Q: The target is an immunity protein 35 domain-containing protein from Kribbella: MSVTEARTVLAAWLAQHSVAPDTWTPEALQGWHTSHAEEWIVFTSPGNANRLFLVADSNVFSFAPSELSLAKAVRAAREEGQR

The starting binder is an antibody Fv: VH: EVQLVESGGGLVQPGGSLRLSCAASGFTISDYLMNWVRQAPGKGLEWVGEILSMRSRGTTHYAESVKGRFTISRDDSKNSLYLQMNSLKTEDTAVYYCARDGEDYSFDGPEDLYPVPWGQGTTVTVSS VL: DIVMTQTPLSLSVTPGQPASISCKSSQSLRASNIFTSLNWVLQKPGQSPQRLIYEGSNRLSGVPDRFSGSGSGTDFTLKISRVEAEDVGVYYCMQDLDFDTFGQGTKLEIK

This is the structural model for those sequences.
Amino acid sequence: MSVTEARTVLAAWLAQHSVAPDTWTPEALQGWHTSHAEEWIVFTSPGNANRLFLVADSNVFSFAPSELSLAKAVRAAREEGQR
Amino acid sequence: EVQLVESGGGLVQPGGSLRLSCAASGFTISDYLMNWVRQAPGKGLEWVGEILSMRSRGTTHYAESVKGRFTISRDDSKNSLYLQMNSLKTEDTAVYYCARDGEDYSFDGPEDLYPVPWGQGTTVTVSS
Amino acid sequence: DIVMTQTPLSLSVTPGQPASISCKSSQSLRASNIFTSLNWVLQKPGQSPQRLIYEGSNRLSGVPDRFSGSGSGTDFTLKISRVEAEDVGVYYCMQDLDFDTFGQGTKLEIK
Repeated sequence: MSVTEARTVLAAWLAQHSVAPDTWTPEALQGWHTSHAEEWIVFTSPGNANRLFLVADSNVFSFAPSELSLAKAVRAAREEGQR
Repeated sequence: EVQLVESGGGLVQPGGSLRLSCAASGFTISDYLMNWVRQAPGKGLEWVGEILSMRSRGTTHYAESVKGRFTISRDDSKNSLYLQMNSLKTEDTAVYYCARDGEDYSFDGPEDLYPVPWGQGTTVTVSS
Repeated sequence: DIVMTQTPLSLSVTPGQPASISCKSSQSLRASNIFTSLNWVLQKPGQSPQRLIYEGSNRLSGVPDRFSGSGSGTDFTLKISRVEAEDVGVYYCMQDLDFDTFGQGTKLEIK
């Protein structure tokens, strides 16, 4: 999965789960920091380093690194995505 | 206020069983990854196990030292976490703490960065 | 399993002086290019443990800035620039890359 594809998935997810109006587009996410953890692309907002988003395929998992390590979040996200 | 209160500790003979409770207030316990951690007298901290959030299917994992003997569960109606301890050994003598990890799924970001409290602990003594 | 080794195991410090605690992991704690699964935990006398530092160097709210974490890979350090009486207790490093493992603890005392 490319970072460009992951932005599209994350933008759609934020639009569905945000209490704010639909301002989320892939373009709005281009300033966000990205990294990789196994199969997941990790997004960090420039304004909030304590909220991360894991994206793989069509799945998104959101967490706070001050309360949950990236490794634990990956483990939790895999369980959430299983049938 | 977020609080965790452990209870159910006591004196038990080797081979016995005991169930510890951790009552949560100020948050919904099933939305979080929760841990049990123990501390033997005069020793350091030892992770016992975890239970993932309900969204993550409540999957449990355990330290090798307790695997097969201890079981972690939740009761959502009581907002409580449990540690069922079977086939207890003298090496299981410790203060047992519950601790919260991972915040509930919030896309508006975390409210603050304050340390998440551990409970005060409950003492288990396994002695002949 | 990841083994965490702390040095020293005991430290006696005059108030106002600096303190430094080292932690070494048996394998790299890098969770990604920029994330490190290393925490510092303090247990004050008669109290429950509390986390001070997450991801190697980030202080939780309410933690004084005289506490700083540094290091990467397998070698980590917690520094207290000026020890105060309220800083006494046992300090643990803890990895949360492959479940959780604590170091042995370092007891900080005031001279």

How does it sit?

A: The structures and binding effects described here are computed estimates that await experimental confirmation. Binder residues carry H: or L: for heavy or light chain, numbered sequentially along each, and target residues have no prefix.

CDR-H2 lies against the helix carrying Arg75 and Glu79, CDR-H3 reaches from Glu67 to Trp13 and Phe61, and CDR-L1 covers Leu70. H:Asp101 and L:Asp100 both form salt bridges with Lys72.

Q: Do asparagine in place of H:Gly102 and valine in place of H:Tyr105, both in CDR-H3, make the association less stable?

A: Yes, it is predicted to be less stable. The glycine's backbone hydrogen-bonds to Glu67, and the tyrosine rests against Trp13 and Phe61. The variant cannot be placed reliably, and neither substitution can be singled out.

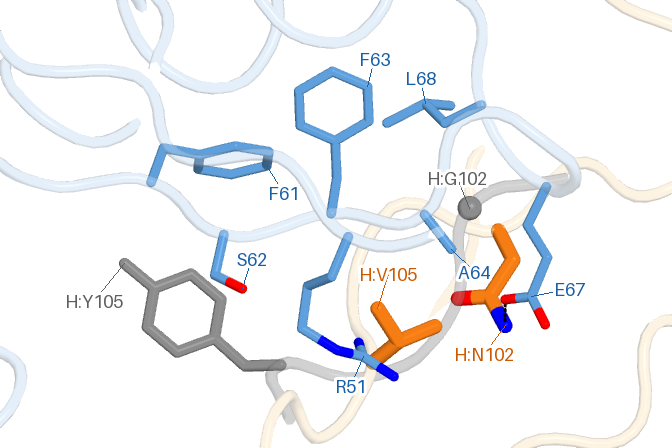
Asparagine in place of H:Gly102 and valine in place of H:Tyr105 near Phe61 and Glu67, with old side chains gray, new ones orange and target residues blue. Throughout, dashed lines are the polar contacts of just the one model drawn; only those that persist from model to model count as bonds in the text.

Q: Does proline in place of H:Tyr114, also in CDR-H3, give a stronger binder?

A: Yes, stronger by prediction, and it becomes the best design so far. Neither residue steadily touches the target, and H:Leu113 loses contact with Asn50, so contacts don't explain the gain. Proline may restrain the loop.

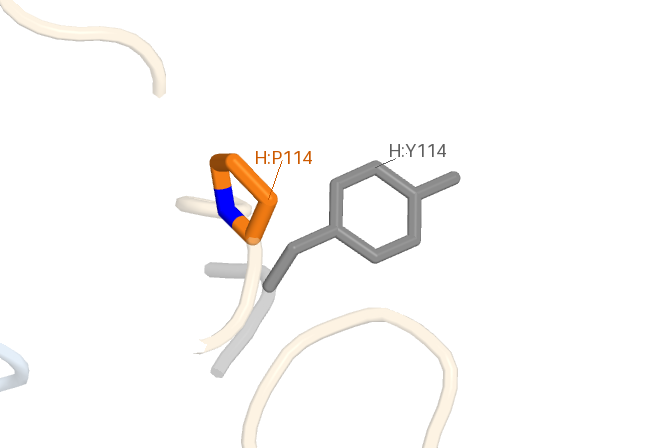
Proline in place of H:Tyr114, with no target residue close enough to draw.

Q: How does histidine in place of H:Arg100, in CDR-H3, affect affinity?

A: Predicted affinity decreases. Arginine's salt bridge with Glu67 becomes a glancing contact, although H:Asp108 gains Ser18 and Val19. The shorter, mostly neutral histidine is probably a poorer partner for the carboxylate.

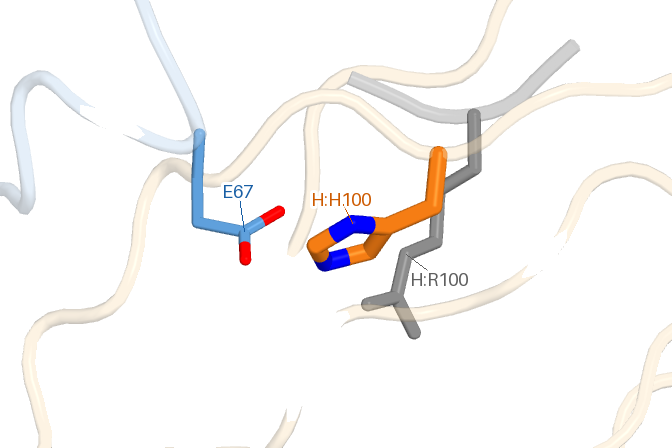
Histidine in place of H:Arg100, beside Glu67.

Q: What would you expect from proline in place of H:Gly102?

A: Probably weaker binding, with no dependable modelled pose. Glycine bonds backbone to backbone with Glu67. Both replacements tried here fare worse, which suggests that this bond needs glycine's flexibility or small size.

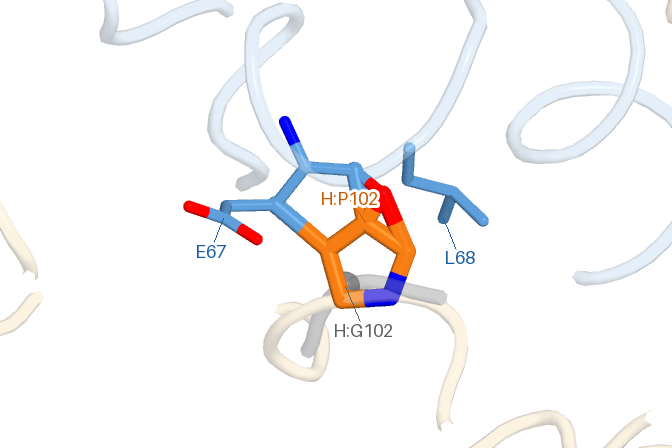
Proline in place of H:Gly102, near Glu67 and Leu68.

Q: How does threonine in place of H:Ser56 with leucine in place of H:Arg57, in CDR-H2, compare with the best design so far?

A: Far behind in predicted binding. Serine hydrogen-bonds to the backbone of Ala76, and arginine to that of Glu79, Gln82 and Arg83. Leucine's side chain cannot make such bonds, but the variant's placement is uncertain and either change could be responsible.

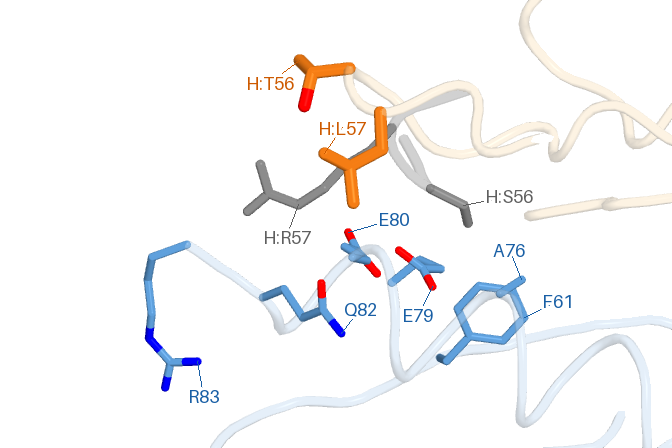
Threonine in place of H:Ser56 and leucine in place of H:Arg57, overlaid on the earlier pose near Ala76, Glu79 and Arg83.

Q: How would you categorise isoleucine in place of L:Ala31, in CDR-L1, with threonine in place of framework residue L:Tyr54?

A: As strongly affinity-reducing in the predictions. Alanine sits against Leu70, and tyrosine against Pro65 and Ser66. Crowding at the first site or lost ring packing at the second is plausible, but no trustworthy pose emerges.

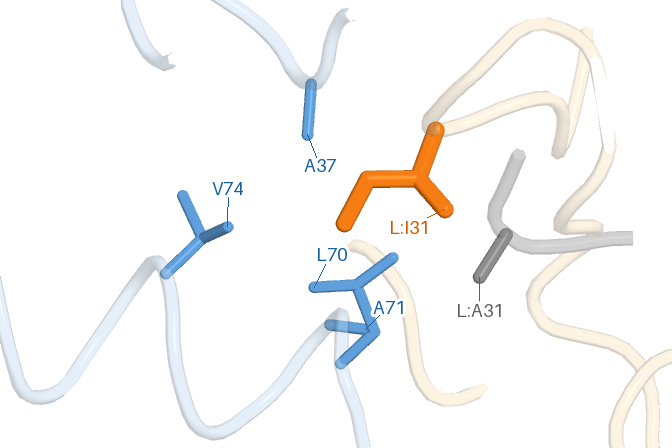
Isoleucine in place of L:Ala31, near Leu70, Ala71 and Val74.

Q: Does tyrosine in place of L:Asp100, in CDR-L3, destabilise the association?

A: Yes, the modelled association is far less stable. Its geometry is unresolved, but neutral tyrosine cannot keep aspartate's salt bridge with Lys72, a likely cause.

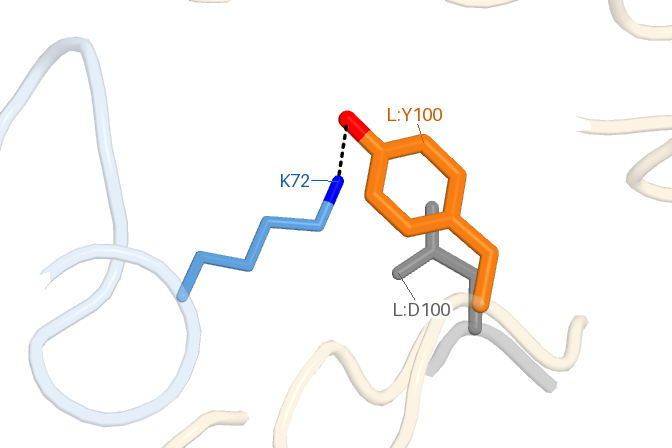
Tyrosine in place of L:Asp100, beside Lys72.

Q: Is the variant with tryptophan in place of L:Asp96, in the same loop, a stronger binder?

A: No, it is predicted to be much weaker. Aspartate nestles against Ser69 and hydrogen-bonds to it through its own backbone. The large indole may not fit there, though the variant has no reliable pose to confirm that.

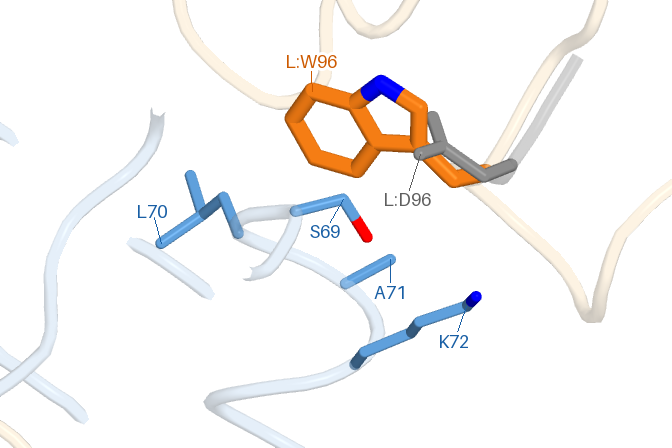
Tryptophan in place of L:Asp96, overlaid on the earlier pose near Ser69 and Lys72.

Q: What do glutamate in place of H:Asp101 and serine in place of H:Tyr105 do to affinity?

A: Computed affinity increases, and both are carried forward. Glutamate keeps the Lys72 salt bridge, and its longer chain also lies against the lysine. Tyrosine, by now backbone-bonded to Ser62, gives way to a serine that only grazes Phe61 and Ser62. Elsewhere, L:Ile34 gains Ser35 and H:Arg55 loses a salt bridge with Glu80. The added packing may help, but this round isolates neither substitution.

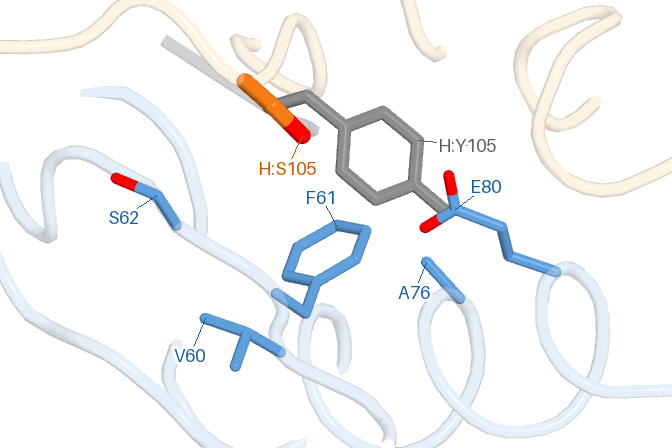
Serine in place of H:Tyr105, near Phe61 and Ser62.

Q: What would you expect from isoleucine in place of H:Leu52, in CDR-H2, with glycine in place of L:Glu55, in CDR-L2?

A: I would expect much weaker binding. Leucine only brushes Ala76 and Glu79, and glutamate skims Pro65, Ser69 and Leu70. Such faint contacts don't explain the drop, and the variant's position is unclear.

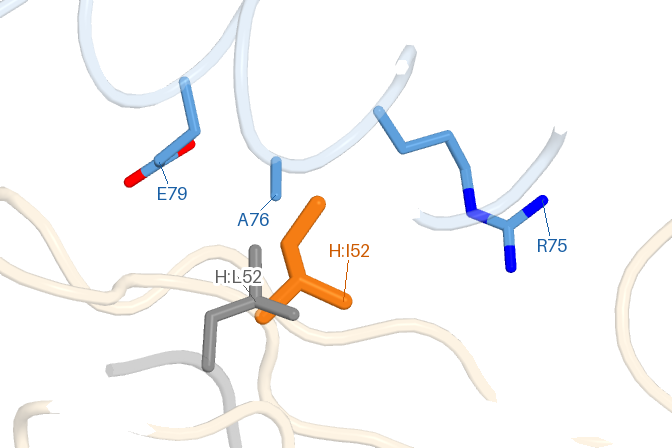
Isoleucine in place of H:Leu52, near Arg75, Ala76 and Glu79.

Q: How does arginine in place of H:Glu103 with valine in place of H:Asp104, in CDR-H3, stack up?

A: Ahead in predicted binding, so both stay. Glutamate rests on Ala76, whereas arginine just skirts Ser62, Phe63 and Leu68. Aspartate hardly reaches Arg51 and Ser62, whereas valine settles against Phe61, Ala73 and Ala76. Covering that nonpolar patch plausibly helps, though the credit belongs to the pair. H:Ser105 and H:Ser106 gain backbone hydrogen bonds to Ser62 and Trp13 respectively, and H:Arg55 regains its bridge, while H:Arg57 and H:Thr59 loosen on Glu79.

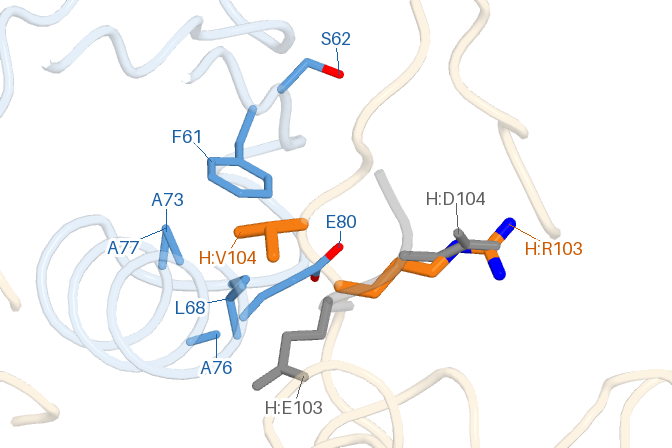
Arginine in place of H:Glu103 and valine in place of H:Asp104 near Phe61, Ala73 and Ala76, with the old binder overlaid on the new pose.

Q: How would you classify tyrosine in place of H:Arg57 with asparagine in place of H:Thr59, in CDR-H2?

A: Affinity-reducing, as modelled. Asparagine turns a faint contact with Glu79 into a hydrogen bond, but tyrosine merely leans on Glu79 and Arg83, where arginine bonds to the backbone of Glu79 and Gln82. Losing those bonds and the H:Arg55 bridge to Glu80 may outweigh the gain.

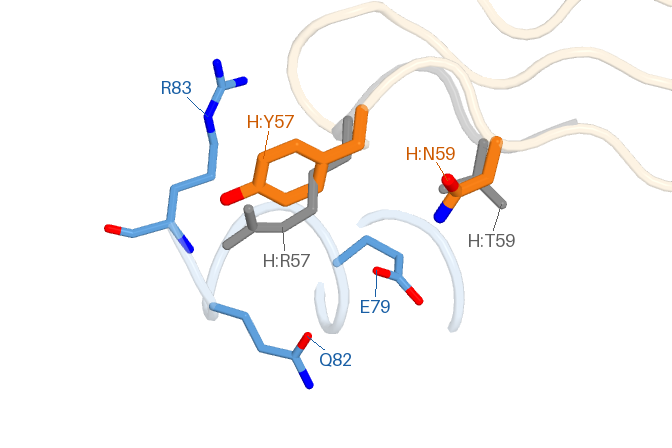
Tyrosine in place of H:Arg57 and asparagine in place of H:Thr59, near Glu79, Gln82 and Arg83.

Q: Does arginine in place of H:Leu52 make the association less stable?

A: No, it is predicted to be more stable, and the arginine is kept. Leucine scarcely meets Arg75 and Glu79, while arginine lies against Arg75 despite their like charges. H:Ser56 gains a hydrogen bond to Glu79, H:Arg100 regains its Glu67 bridge, and H:Val104 reaches Glu80. These gains apparently outweigh losing H:Glu50's bridge to Arg75 and H:Leu33's contacts with Leu68 and Lys72.

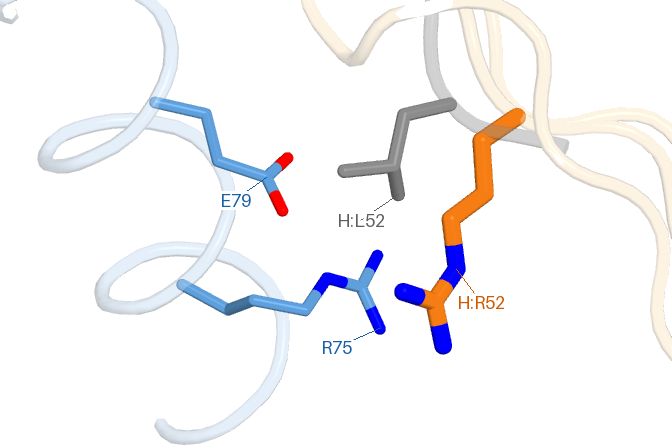
Arginine in place of H:Leu52, beside Arg75 and Glu79.

Q: Do aspartate in place of H:Arg52 and tyrosine in place of H:Ser53 give a stronger binder?

A: No, a weaker one by prediction. Aspartate gives up the Arg75 packing and sits near Glu79, which probably repels it. Tyrosine trades a marginal contact with Glu80 for one with Ala76. H:Met54 gains Glu79 and L:Leu97 gains Arg75, but H:Ser56 loses its bond to Glu79, and H:Arg55 and H:Val104 lose their packing against Glu80. Either substitution may contribute.

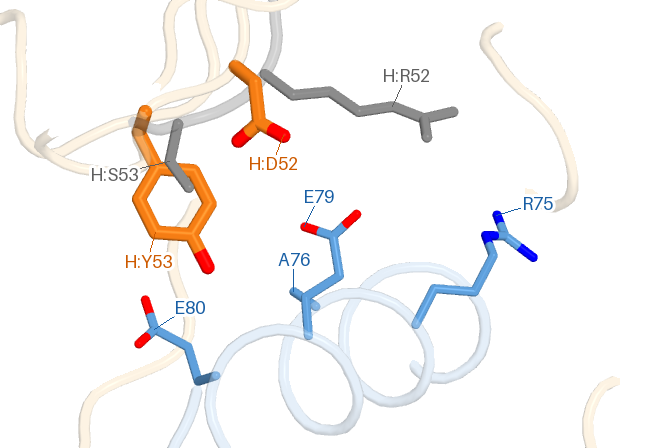
Aspartate in place of H:Arg52 and tyrosine in place of H:Ser53, near Arg75, Glu79 and Glu80.

Q: How do valine in place of H:Gly109, in CDR-H3, and leucine in place of L:Phe99, in CDR-L3, affect affinity?

A: Predicted affinity rises, and both join the best design so far. Glycine only grazes Trp13, His17, Arg51 and Ser62, while valine fits against Trp13, Arg51 and Phe53. Neighbouring H:Pro110 gains a backbone hydrogen bond to Arg51 and contact with Ala64. Leucine keeps phenylalanine's backbone bond to Lys72. Nonpolar packing by valine seems the likelier cause, though it is not tested alone.

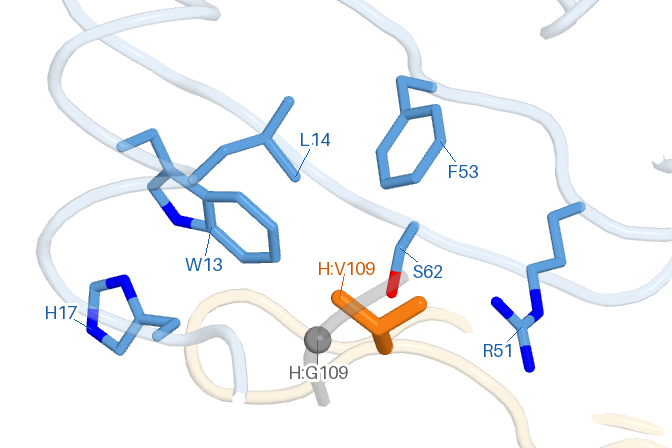
Valine in place of H:Gly109, near Trp13, Arg51 and Phe53.

Q: What should proline in place of H:Val109 do to binding?

A: It is expected to weaken it. Proline keeps Trp13 and Arg51 but loses Phe53, while H:Pro110 loses Ala64 and H:Asp112 its hydrogen bond to Asn48. The rigid ring may distort this stretch of loop.

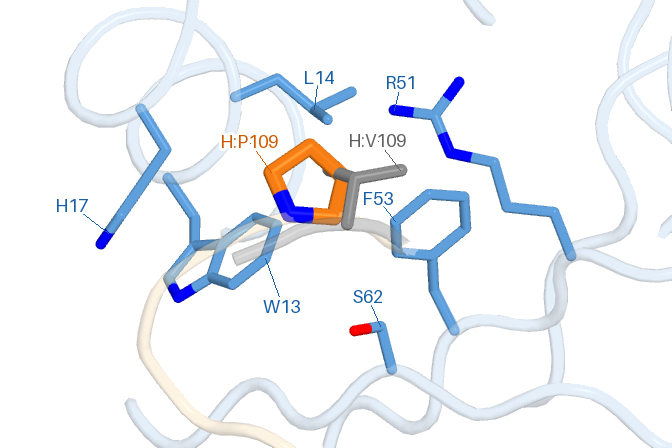
Proline in place of H:Val109, near Trp13, Arg51 and Phe53.

Q: Where does tryptophan in place of H:Arg103 stand against the best design so far?

A: Behind it in computed binding. Both residues make only slight contact with Ser62, Phe63 and Leu68, so local contacts don't explain it, although H:Pro110 again loses Ala64.

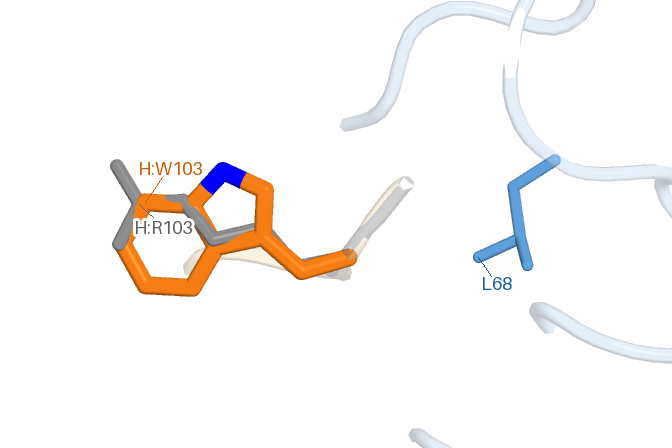
Tryptophan in place of H:Arg103, near Leu68.

Q: Which design is best overall?

A: The one from round fifteen, predicted to bind far better than the start and with a confidently modelled interface: VH: EVQLVESGGGLVQPGGSLRLSCAASGFTISDYLMNWVRQAPGKGLEWVGEIRSMRSRGTTHYAESVKGRFTISRDDSKNSLYLQMNSLKTEDTAVYYCAREGRVSSFDVPEDLPPVPWGQGTTVTVSS VL: DIVMTQTPLSLSVTPGQPASISCKSSQSLRASNIFTSLNWVLQKPGQSPQRLIYEGSNRLSGVPDRFSGSGSGTDFTLKISRVEAEDVGVYYCMQDLDLDTFGQGTKLEIK

It carries H:Arg52, H:Glu101, H:Arg103, H:Val104, H:Ser105, H:Val109, H:Pro114 and L:Leu99.

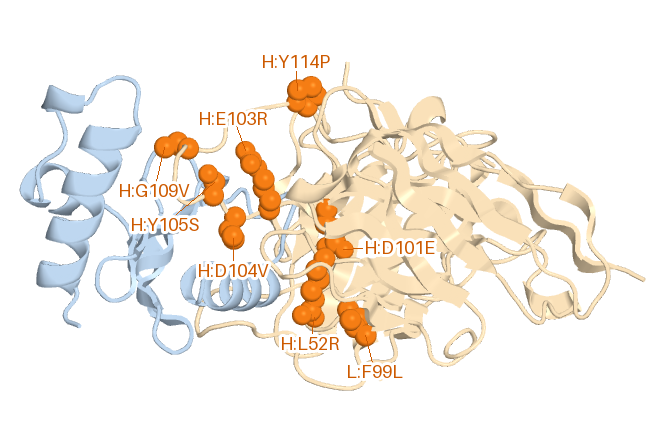
The final complex, with the target pale blue, the binder pale orange and side chains that differ from the start as orange spheres.

Q: What does this target want from a binder?

A: The predictions favor matched charges: acidic H:Glu101 and L:Asp100 at Lys72, H:Arg100 at Glu67, and H:Arg52, which in the final model lies against Arg75 and bridges to Glu79. They favor compact nonpolar side chains in CDR-H3, with H:Val104 on Phe61, Phe63, Ala73 and Ala76, and H:Val109 on Trp13 and Phe53. They also favor keeping H:Gly102 for its backbone bond, L:Asp96 at Ser69, and H:Pro114 despite its lack of steady contact. Evidence for keeping H:Ser56, H:Arg57, L:Ala31, L:Tyr54 and L:Glu55 comes only from paired substitutions.

They disfavor removing the charges facing Lys72 and Glu67, tryptophan in place of L:Asp96 or H:Arg103, proline in place of H:Gly102 or H:Val109, and probably an acidic side chain in place of H:Arg52.